The target is a DUF2384 domain-containing protein from Burkholderiales.

Target sequence: MLDIQLSPDGAPTNNVPLLQGLMALVARAGAMGFMDSERITNLDAKTIARVVGALQEQKLASRMPLDIAPLMRTDAGDLDAATAKRMEAAVGELVNALGQSPAPASEWAAMREVLGDESLCKLVGVSATSLRRYASNGRSTPQAVAERLHWVAMVVADLSGAYNTFGIRRWFERPRPQLDGKSPREALGENWHVDSPVAERVRLLAAVLSGAQPLAA

Starting minibinder sequence: MEDMNKKEMLKLLEKIDKNFDKKELKKLGVTKDFLKLIIKMIKGMDEEDYKDMIPGSGSSGPYASAFYLFMVNLEKQKDDVLKKLKKK

Folding the sequences together gives this model.
Amino acid sequence: MLDIQLSPDGAPTNNVPLLQGLMALVARAGAMGFMDSERITNLDAKTIARVVGALQEQKLASRMPLDIAPLMRTDAGDLDAATAKRMEAAVGELVNALGQSPAPASEWAAMREVLGDESLCKLVGVSATSLRRYASNGRSTPQAVAERLHWVAMVVADLSGAYNTFGIRRWFERPRPQLDGKSPREALGENWHVDSPVAERVRLLAAVLSGAQPLAA
Amino acid sequence: MEDMNKKEMLKLLEKIDKNFDKKELKKLGVTKDFLKLIIKMIKGMDEEDYKDMIPGSGSSGPYASAFYLFMVNLEKQKDDVLKKLKKK
Repeated sequence: MLDIQLSPDGAPTNNVPLLQGLMALVARAGAMGFMDSERITNLDAKTIARVVGALQEQKLASRMPLDIAPLMRTDAGDLDAATAKRMEAAVGELVNALGQSPAPASEWAAMREVLGDESLCKLVGVSATSLRRYASNGRSTPQAVAERLHWVAMVVADLSGAYNTFGIRRWFERPRPQLDGKSPREALGENWHVDSPVAERVRLLAAVLSGAQPLAA
Repeated sequence: MEDMNKKEMLKLLEKIDKNFDKKELKKLGVTKDFLKLIIKMIKGMDEEDYKDMIPGSGSSGPYASAFYLFMVNLEKQKDDVLKKLKKK
């Protein structure tokens, strides 16, 4: 469950780009099922350390270390600009690496919890029977399905800044002027491809809600 | 305050951002940087996403929940806030 709390006074940093990167990192790790079933309660330095540790166990962060020690020392003052910039870059690389690394073995359980089976089946284009078989690892997830599942996880991660689970489920069903009056699910349709123009439009609608800037044009 | 549309809310938040120092913002339950983040997010939302952030929607995530706390504090101090914004 992606129930992250952010207290205005409890933010791990005053550097806005770094804060946005840290939120994206935690949200993606959670959406990909890399966190224990334990809920993430606050976006703070301790939670960041737990996320980094979990990512190191996934071999995604073992070659891209993030030193979180400066966040633990913020009671001595603000992060200096050079340290914040280095951390922002390192966090950004981890966030990008997660975005490029489909992990269906753990993403099924996370996305079933967030979206429920019926909606998830519709989004990734599988039957309920197939979903149960893939999620239990009783059958290998086909590459096209794994790509759609991962895409859904990345969109859910972006939405989790603005929405709880109830809001995320509604978001996929709400008609949007930007999608010619269709909901995100309707606009994607059946057998959609993660590289399609419509998938990019839906992704960008969610990306705005993460507090992050869209990729430069 | 819950009847404010996106444009009205942005105008209010931007006036608060411009006219309140760190100590005054702390009384409202926000830091300067967090207020700027919220303003940026609201600017990027369409009207339907904005409606889901207002109190009573039941769909709010962590940024929206922090915004709710800010709005509760703002409502409690409404007379003082509006008096200050009238001066400027």

All structures and binding effects described here are predicted by computation, and none has been measured.

What does p.Ser59Asp do in the binder's loop before helix 5?

Prediction: The substitution is computed to be neutral, so the starting design remains the reference. Asp59 keeps serine's backbone hydrogen bond with target Asn164, trades packing on Tyr163 for Phe166 and Gly167, and forms a salt bridge with Arg170. The new charge pair may only repay the cost of shedding water.

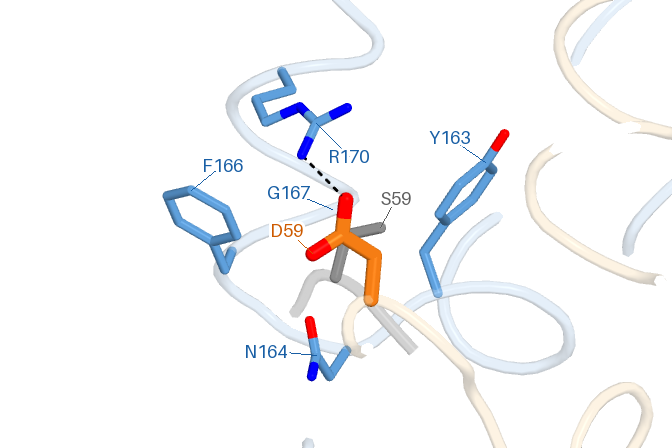
Position 59 with p.Ser59Asp near target Tyr163, Asn164 and Arg170, showing the old side chain in gray, the new in orange and target residues in blue. Each close-up shows one of several predicted models, with close polar atoms joined by dashes; only those that persist from model to model count as bonds in the text.

How do p.Leu37Arg in helix 3, p.Gly58Leu in the loop and p.Ala66Arg in helix 5 fare together?

Prediction: The combination is computed to be unfavorable. The binder docks differently: position 37 gives up target Gln20 and only grazes Val208, while position 58 loses its backbone hydrogen bond to Asn164. Arg66 lies against target Gln20 and Gly211, whereas alanine just brushed Leu6. No single substitution can be blamed.

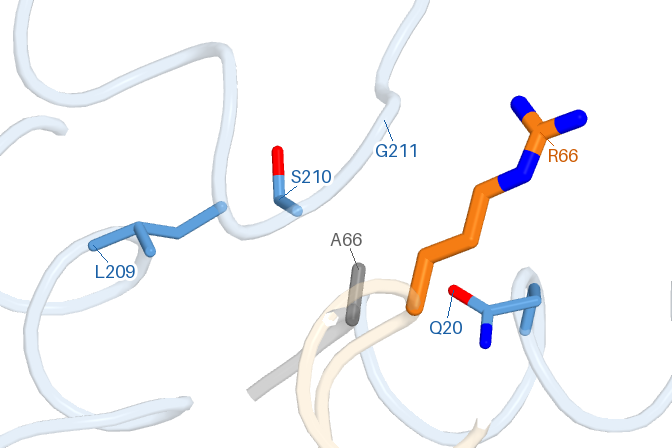
The p.Ala66Arg site near target Gln20 and Gly211, with the designs superimposed.

What follows from p.Phe34Gln, p.Asp52Glu and p.Ala64Tyr, in helices 3, 4 and 5?

Prediction: This variant is computed to be unfavorable, and no reliable binding pose emerges. In the reference, Asp52 hydrogen-bonds to target Tyr163 and pairs with Arg170 and Arg174, Ala64 skims Gly161 and Ala162, and Phe34 has no stable contact. A longer acid or a bulky ring might disturb that fit, but their effects cannot be separated.

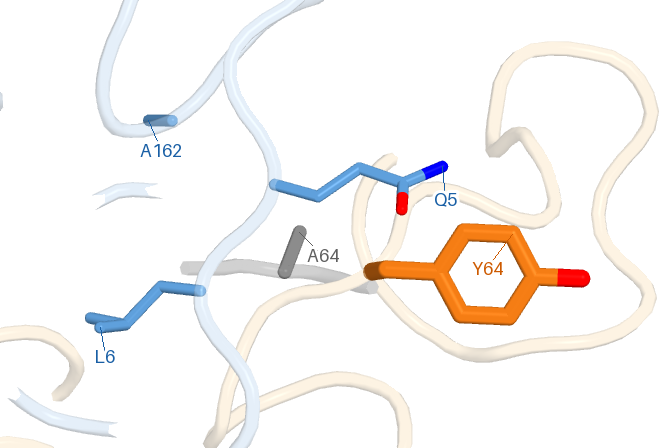
The p.Ala64Tyr site near target Gln5, Leu6 and Ala162, with the designs superimposed.

What about p.Ala64Val alone?

Prediction: Valine is computed to be unfavorable. It presses on target Ala162, which alanine only skims, but binder Met41 loses target Gly211 and binder Asp52 loses its hydrogen bond to Tyr163. Position 64 probably has little room, and branched valine also suits helices less well than alanine.

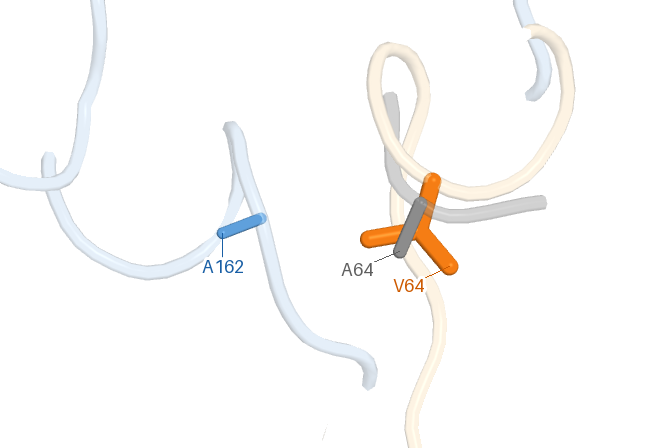
The p.Ala64Val site beside target Ala162.

How does helix 5 respond to p.Ala66Asp?

Prediction: The effect is computed to be unfavorable, with no dependable pose. Ala66 sits at the edge of target Leu6, a nonpolar neighbor that would offer little compensation for burying a charge.

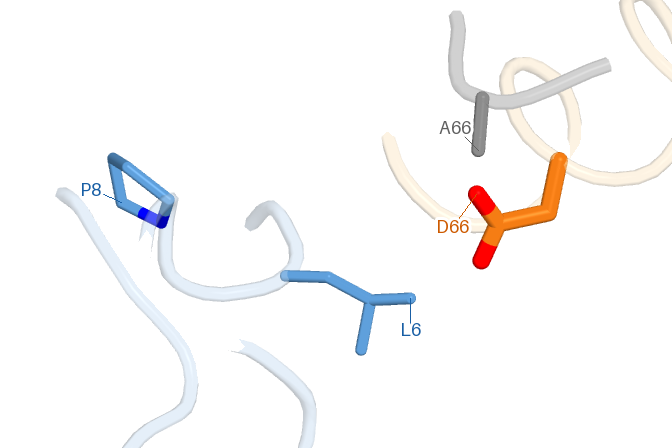
The p.Ala66Asp site near target Leu6 and Pro8.

And p.Leu69Asn, a turn farther along?

Prediction: This substitution is computed to be favorable, and the variant becomes the reference. Neither leucine nor the smaller, polar asparagine touches the target consistently here, so the contacts leave the gain unexplained.

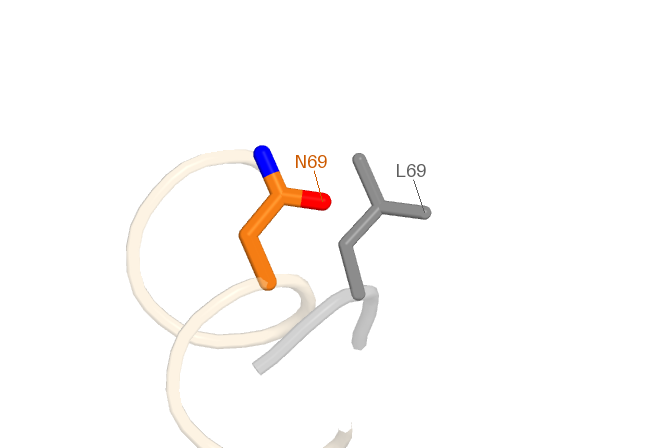
The p.Leu69Asn site, with no target residue close enough to draw.

What happens with p.Asp79Pro in helix 6?

Prediction: Proline is computed to be favorable and joins Asn69 in the reference. Position 79 has no lasting target contact before or after. Elsewhere, binder Thr31 meets target Asn14 and binder Asp49 leaves Leu209. Proline restricts the backbone and often bends helices, so the benefit may come through the binder's shape.

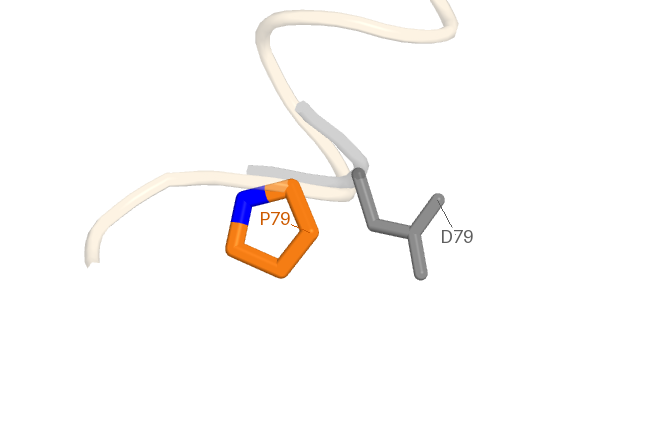
The p.Asp79Pro site, with no target residue within drawing range.

What comes of pairing p.Met4Phe, near the N-terminus, with p.Met41Arg in helix 3?

Prediction: The pair is computed to be strongly unfavorable. Position 4 stays off the interface, while position 41 exchanges packing on target Ala162 for a hydrogen bond to the Ser210 backbone. Binder Asp49 gains contacts with target Tyr163 and Leu209, but binder Leu37 loses Gly211 and Ser59 loses a hydrogen bond to Arg170. A charge may suit methionine's niche poorly, though Phe4 could also contribute.

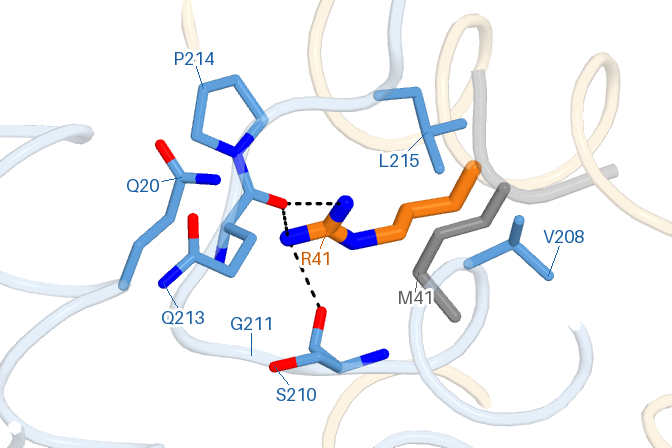
The p.Met41Arg site near target Val208, Ser210 and Gly211.

How do p.Asp33Glu and p.Leu37Ile in helix 3 combine with p.Ser59Pro in the loop?

Prediction: Together they are computed to be favorable, and all three enter the reference. Glu33 still rests on target Val16, while Ile37 retains Gly211 but gives up leucine's Val16 and Gln20. Position 59 switches from hydrogen bonds with target Asn164 and Arg170 to a backbone bond with Gln5. Binder Gly61 now bonds to the backbone of target Ile4, Ser60 meets Asn164 and Asp52 meets Gly167, although binder Thr31, Met41 and Gly58 lose contacts. Proline may organize the loop against the target's N-terminal segment, but the credit belongs to the set.

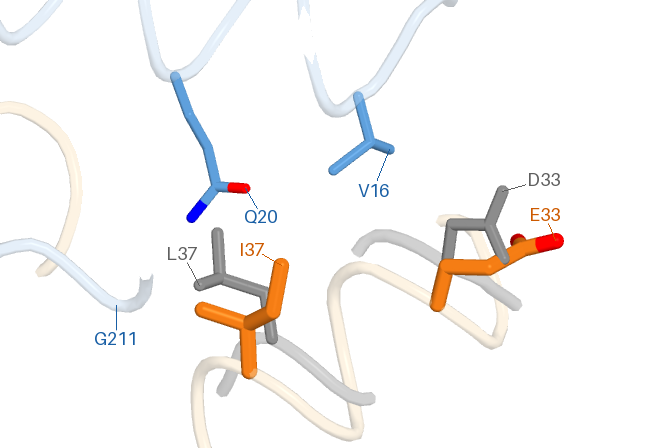
The p.Leu37Ile and p.Asp33Glu sites near target Val16, Gln20 and Gly211.

What is the effect of p.Leu82Lys in helix 6?

Prediction: Lysine is computed to be highly unfavorable. Neither residue holds a target contact, yet binder Asp52, Pro59 and Ala66 lose their contacts with target Gly167, Gln5 and Leu6, respectively. Leu82 may support the binder's own hydrophobic packing, which a charge would unsettle.

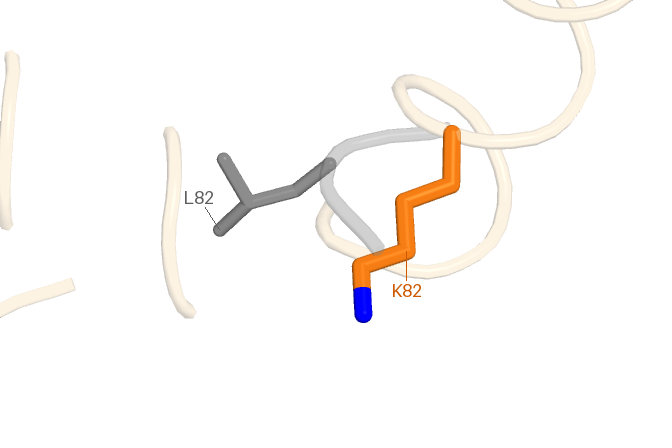
The p.Leu82Lys site in the superimposed designs, with no target residue near enough to show.

How does p.Ile37Lys fare in helix 3?

Prediction: A strongly unfavorable effect is computed. The side chain moves from target Gly211 to Gln20, and binder Asp52 loses target Gly167. Considering the earlier arginine variant too, this position seems to prefer a nonpolar side chain to a long, positive one.

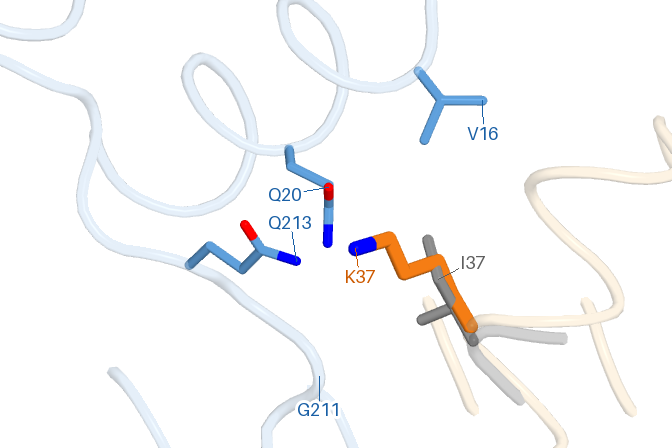
The p.Ile37Lys site near target Val16, Gln20 and Gly211.

What do p.Glu33Met, p.Asp49Trp in helix 4 and p.Ser60Gln in the loop do together?

Prediction: The variant is computed to be very unfavorable, and its placement is uncertain. In the reference, Glu33 contacts target Val16, Asp49 forms salt bridges with Arg174 and Arg176, and Ser60 hydrogen-bonds to Asp3 and rests on Asn164. Tryptophan cannot supply those charge pairs, a plausible but not isolated cause.

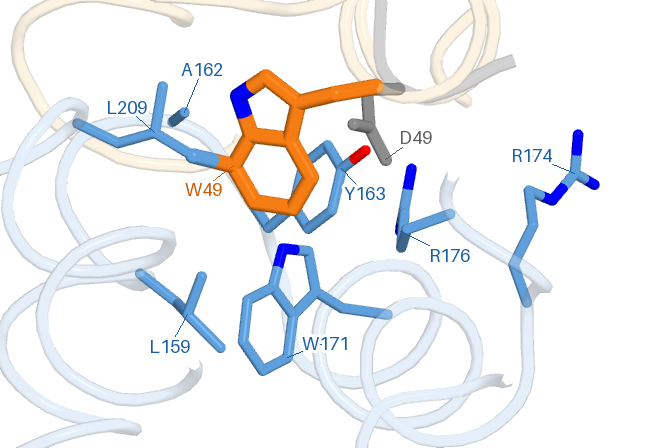
The p.Asp49Trp site near target Tyr163, Arg174 and Arg176.

And p.Asp46Leu, just before helix 4, with p.Asp49Glu and p.Ser60Ala?

Prediction: This set is computed to be markedly unfavorable, again without a trustworthy pose. Leucine removes an acid at the fringe of target Arg174 and Arg176, glutamate lengthens their salt-bridge partner, and alanine lacks serine's hydroxyl for hydrogen bonding. Keeping the charge at 49 is not enough in this combination.

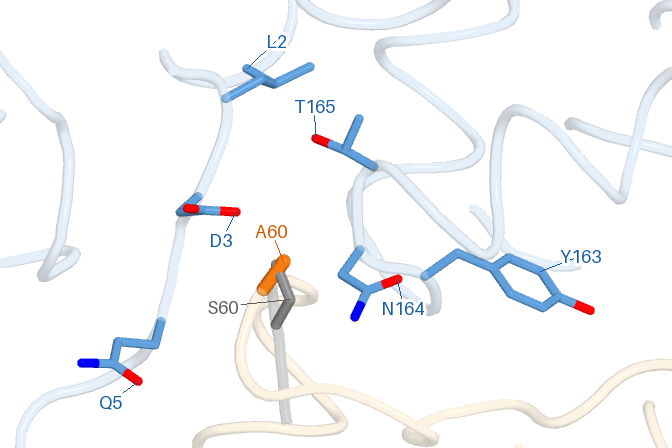
The p.Ser60Ala site near target Asp3, Gln5 and Asn164.

What does p.Phe34Trp do in helix 3?

Prediction: Tryptophan is computed to be strongly unfavorable. Phe34 by now nestles against target Leu6, Val16 and Met23, and the larger ring swaps Val16 for Leu19. Binder Asp46 gains a salt bridge with target Arg174, but binder Ala66 and Asn69 lose Leu6, and Asp52 loses Gly167. The extra bulk may pry helix 5 from the target.

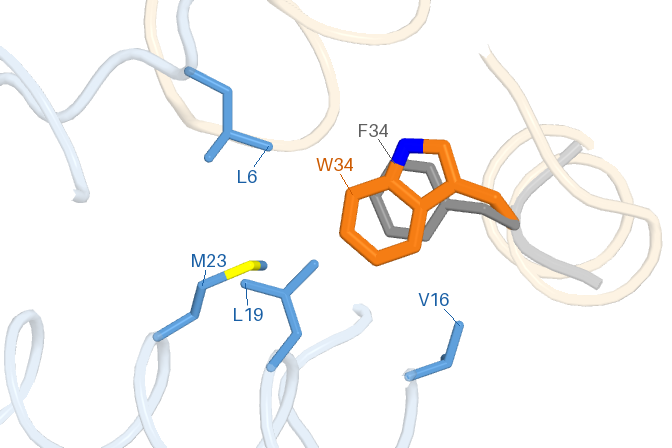
The p.Phe34Trp site among target Leu6, Val16, Leu19 and Met23.

What results from p.Val30Ile and p.Gly44Thr, just before and at the end of helix 3?

Prediction: The pair is computed to be favorable and is carried into the reference. Position 30 makes no persistent target contact either way. Thr44 settles against target Val208, which glycine hardly reaches. Filling that gap may help, although Ile30 could also contribute from within the binder.

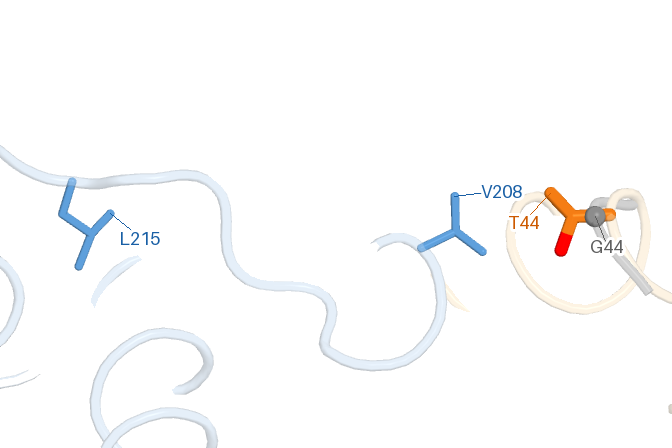
The p.Gly44Thr site near target Val208 and Leu215.

How does p.Phe34Trp behave alongside p.Met45Phe, in the loop after helix 3?

Prediction: The outcome is computed to be very unfavorable. Trp34 contacts target Val16 and Leu19, giving up Leu6 and Met23. Phe45 lies against target Tyr163 and Leu209, which methionine only brushes. Binder Asp46, Glu48 and Asp49 gain polar contacts, but Asp52, Ala66 and Asn69 lose packing on target Gly167, Leu6 and Pro8, respectively. These losses resemble those with Trp34 alone, leaving the role of Phe45 unclear.

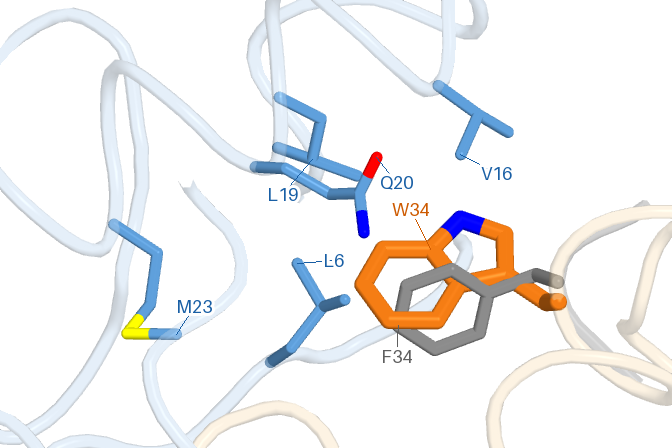
The p.Phe34Trp site near target Val16, Leu19 and Met23.

What happens with p.Glu48Lys and p.Asp49Lys in helix 4?

Prediction: Reversing both charges is computed to be highly unfavorable, and no credible pose remains. Glu48 lies against target Arg174, and Asp49 pairs with Arg174 and Arg176. Lysines would be expected to repel these arginines.

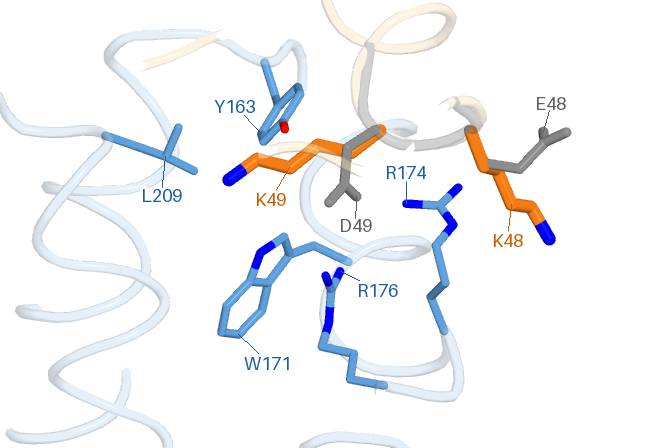
The p.Asp49Lys and p.Glu48Lys sites near target Arg174 and Arg176, with the designs superimposed.

The best design carries p.Val30Ile, p.Asp33Glu, p.Leu37Ile, p.Gly44Thr, p.Ser59Pro, p.Leu69Asn and p.Asp79Pro. It is computed to be far more favorable than the start, with a confidently predicted interface.

Final sequence: MEDMNKKEMLKLLEKIDKNFDKKELKKLGITKEFLKIIIKMIKTMDEEDYKDMIPGSGPSGPYASAFYNFMVNLEKQKPDVLKKLKKK

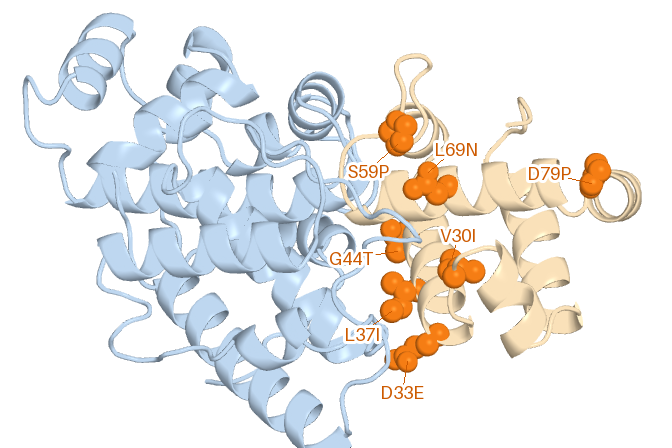
The final complex, with the target pale blue, the binder pale orange and side chains that differ from the start as orange spheres.

Against this target, the predictions favor acids on binder helix 4, with Asp49 and Asp52 meeting the target's Arg170, Arg174 and Arg176 patch. On helix 3, they favor Phe34 against target Leu6, Val16 and Met23, a nonpolar residue at 37, and Met41 and Thr44 against Leu209 and Val208.

The binder's loop and helix 5 supply a close fit. Pro59 and Gly61 make backbone hydrogen bonds with target Gln5 and Ile4, while Pro62 and Tyr63 cover Met23 and Gly161. Ser65 and Asn69 hydrogen-bond to the target's Leu6 backbone, and small alanines suit 64 and 66. Positions 61 to 63 and 65 are never varied, so their importance is inferred from contacts alone. Away from the interface, Pro79 and Leu82 are preferred.

The predictions argue against extra bulk at 34 or 64, charge at 66, lysine at 37 or 82, and positive residues facing the target's arginines.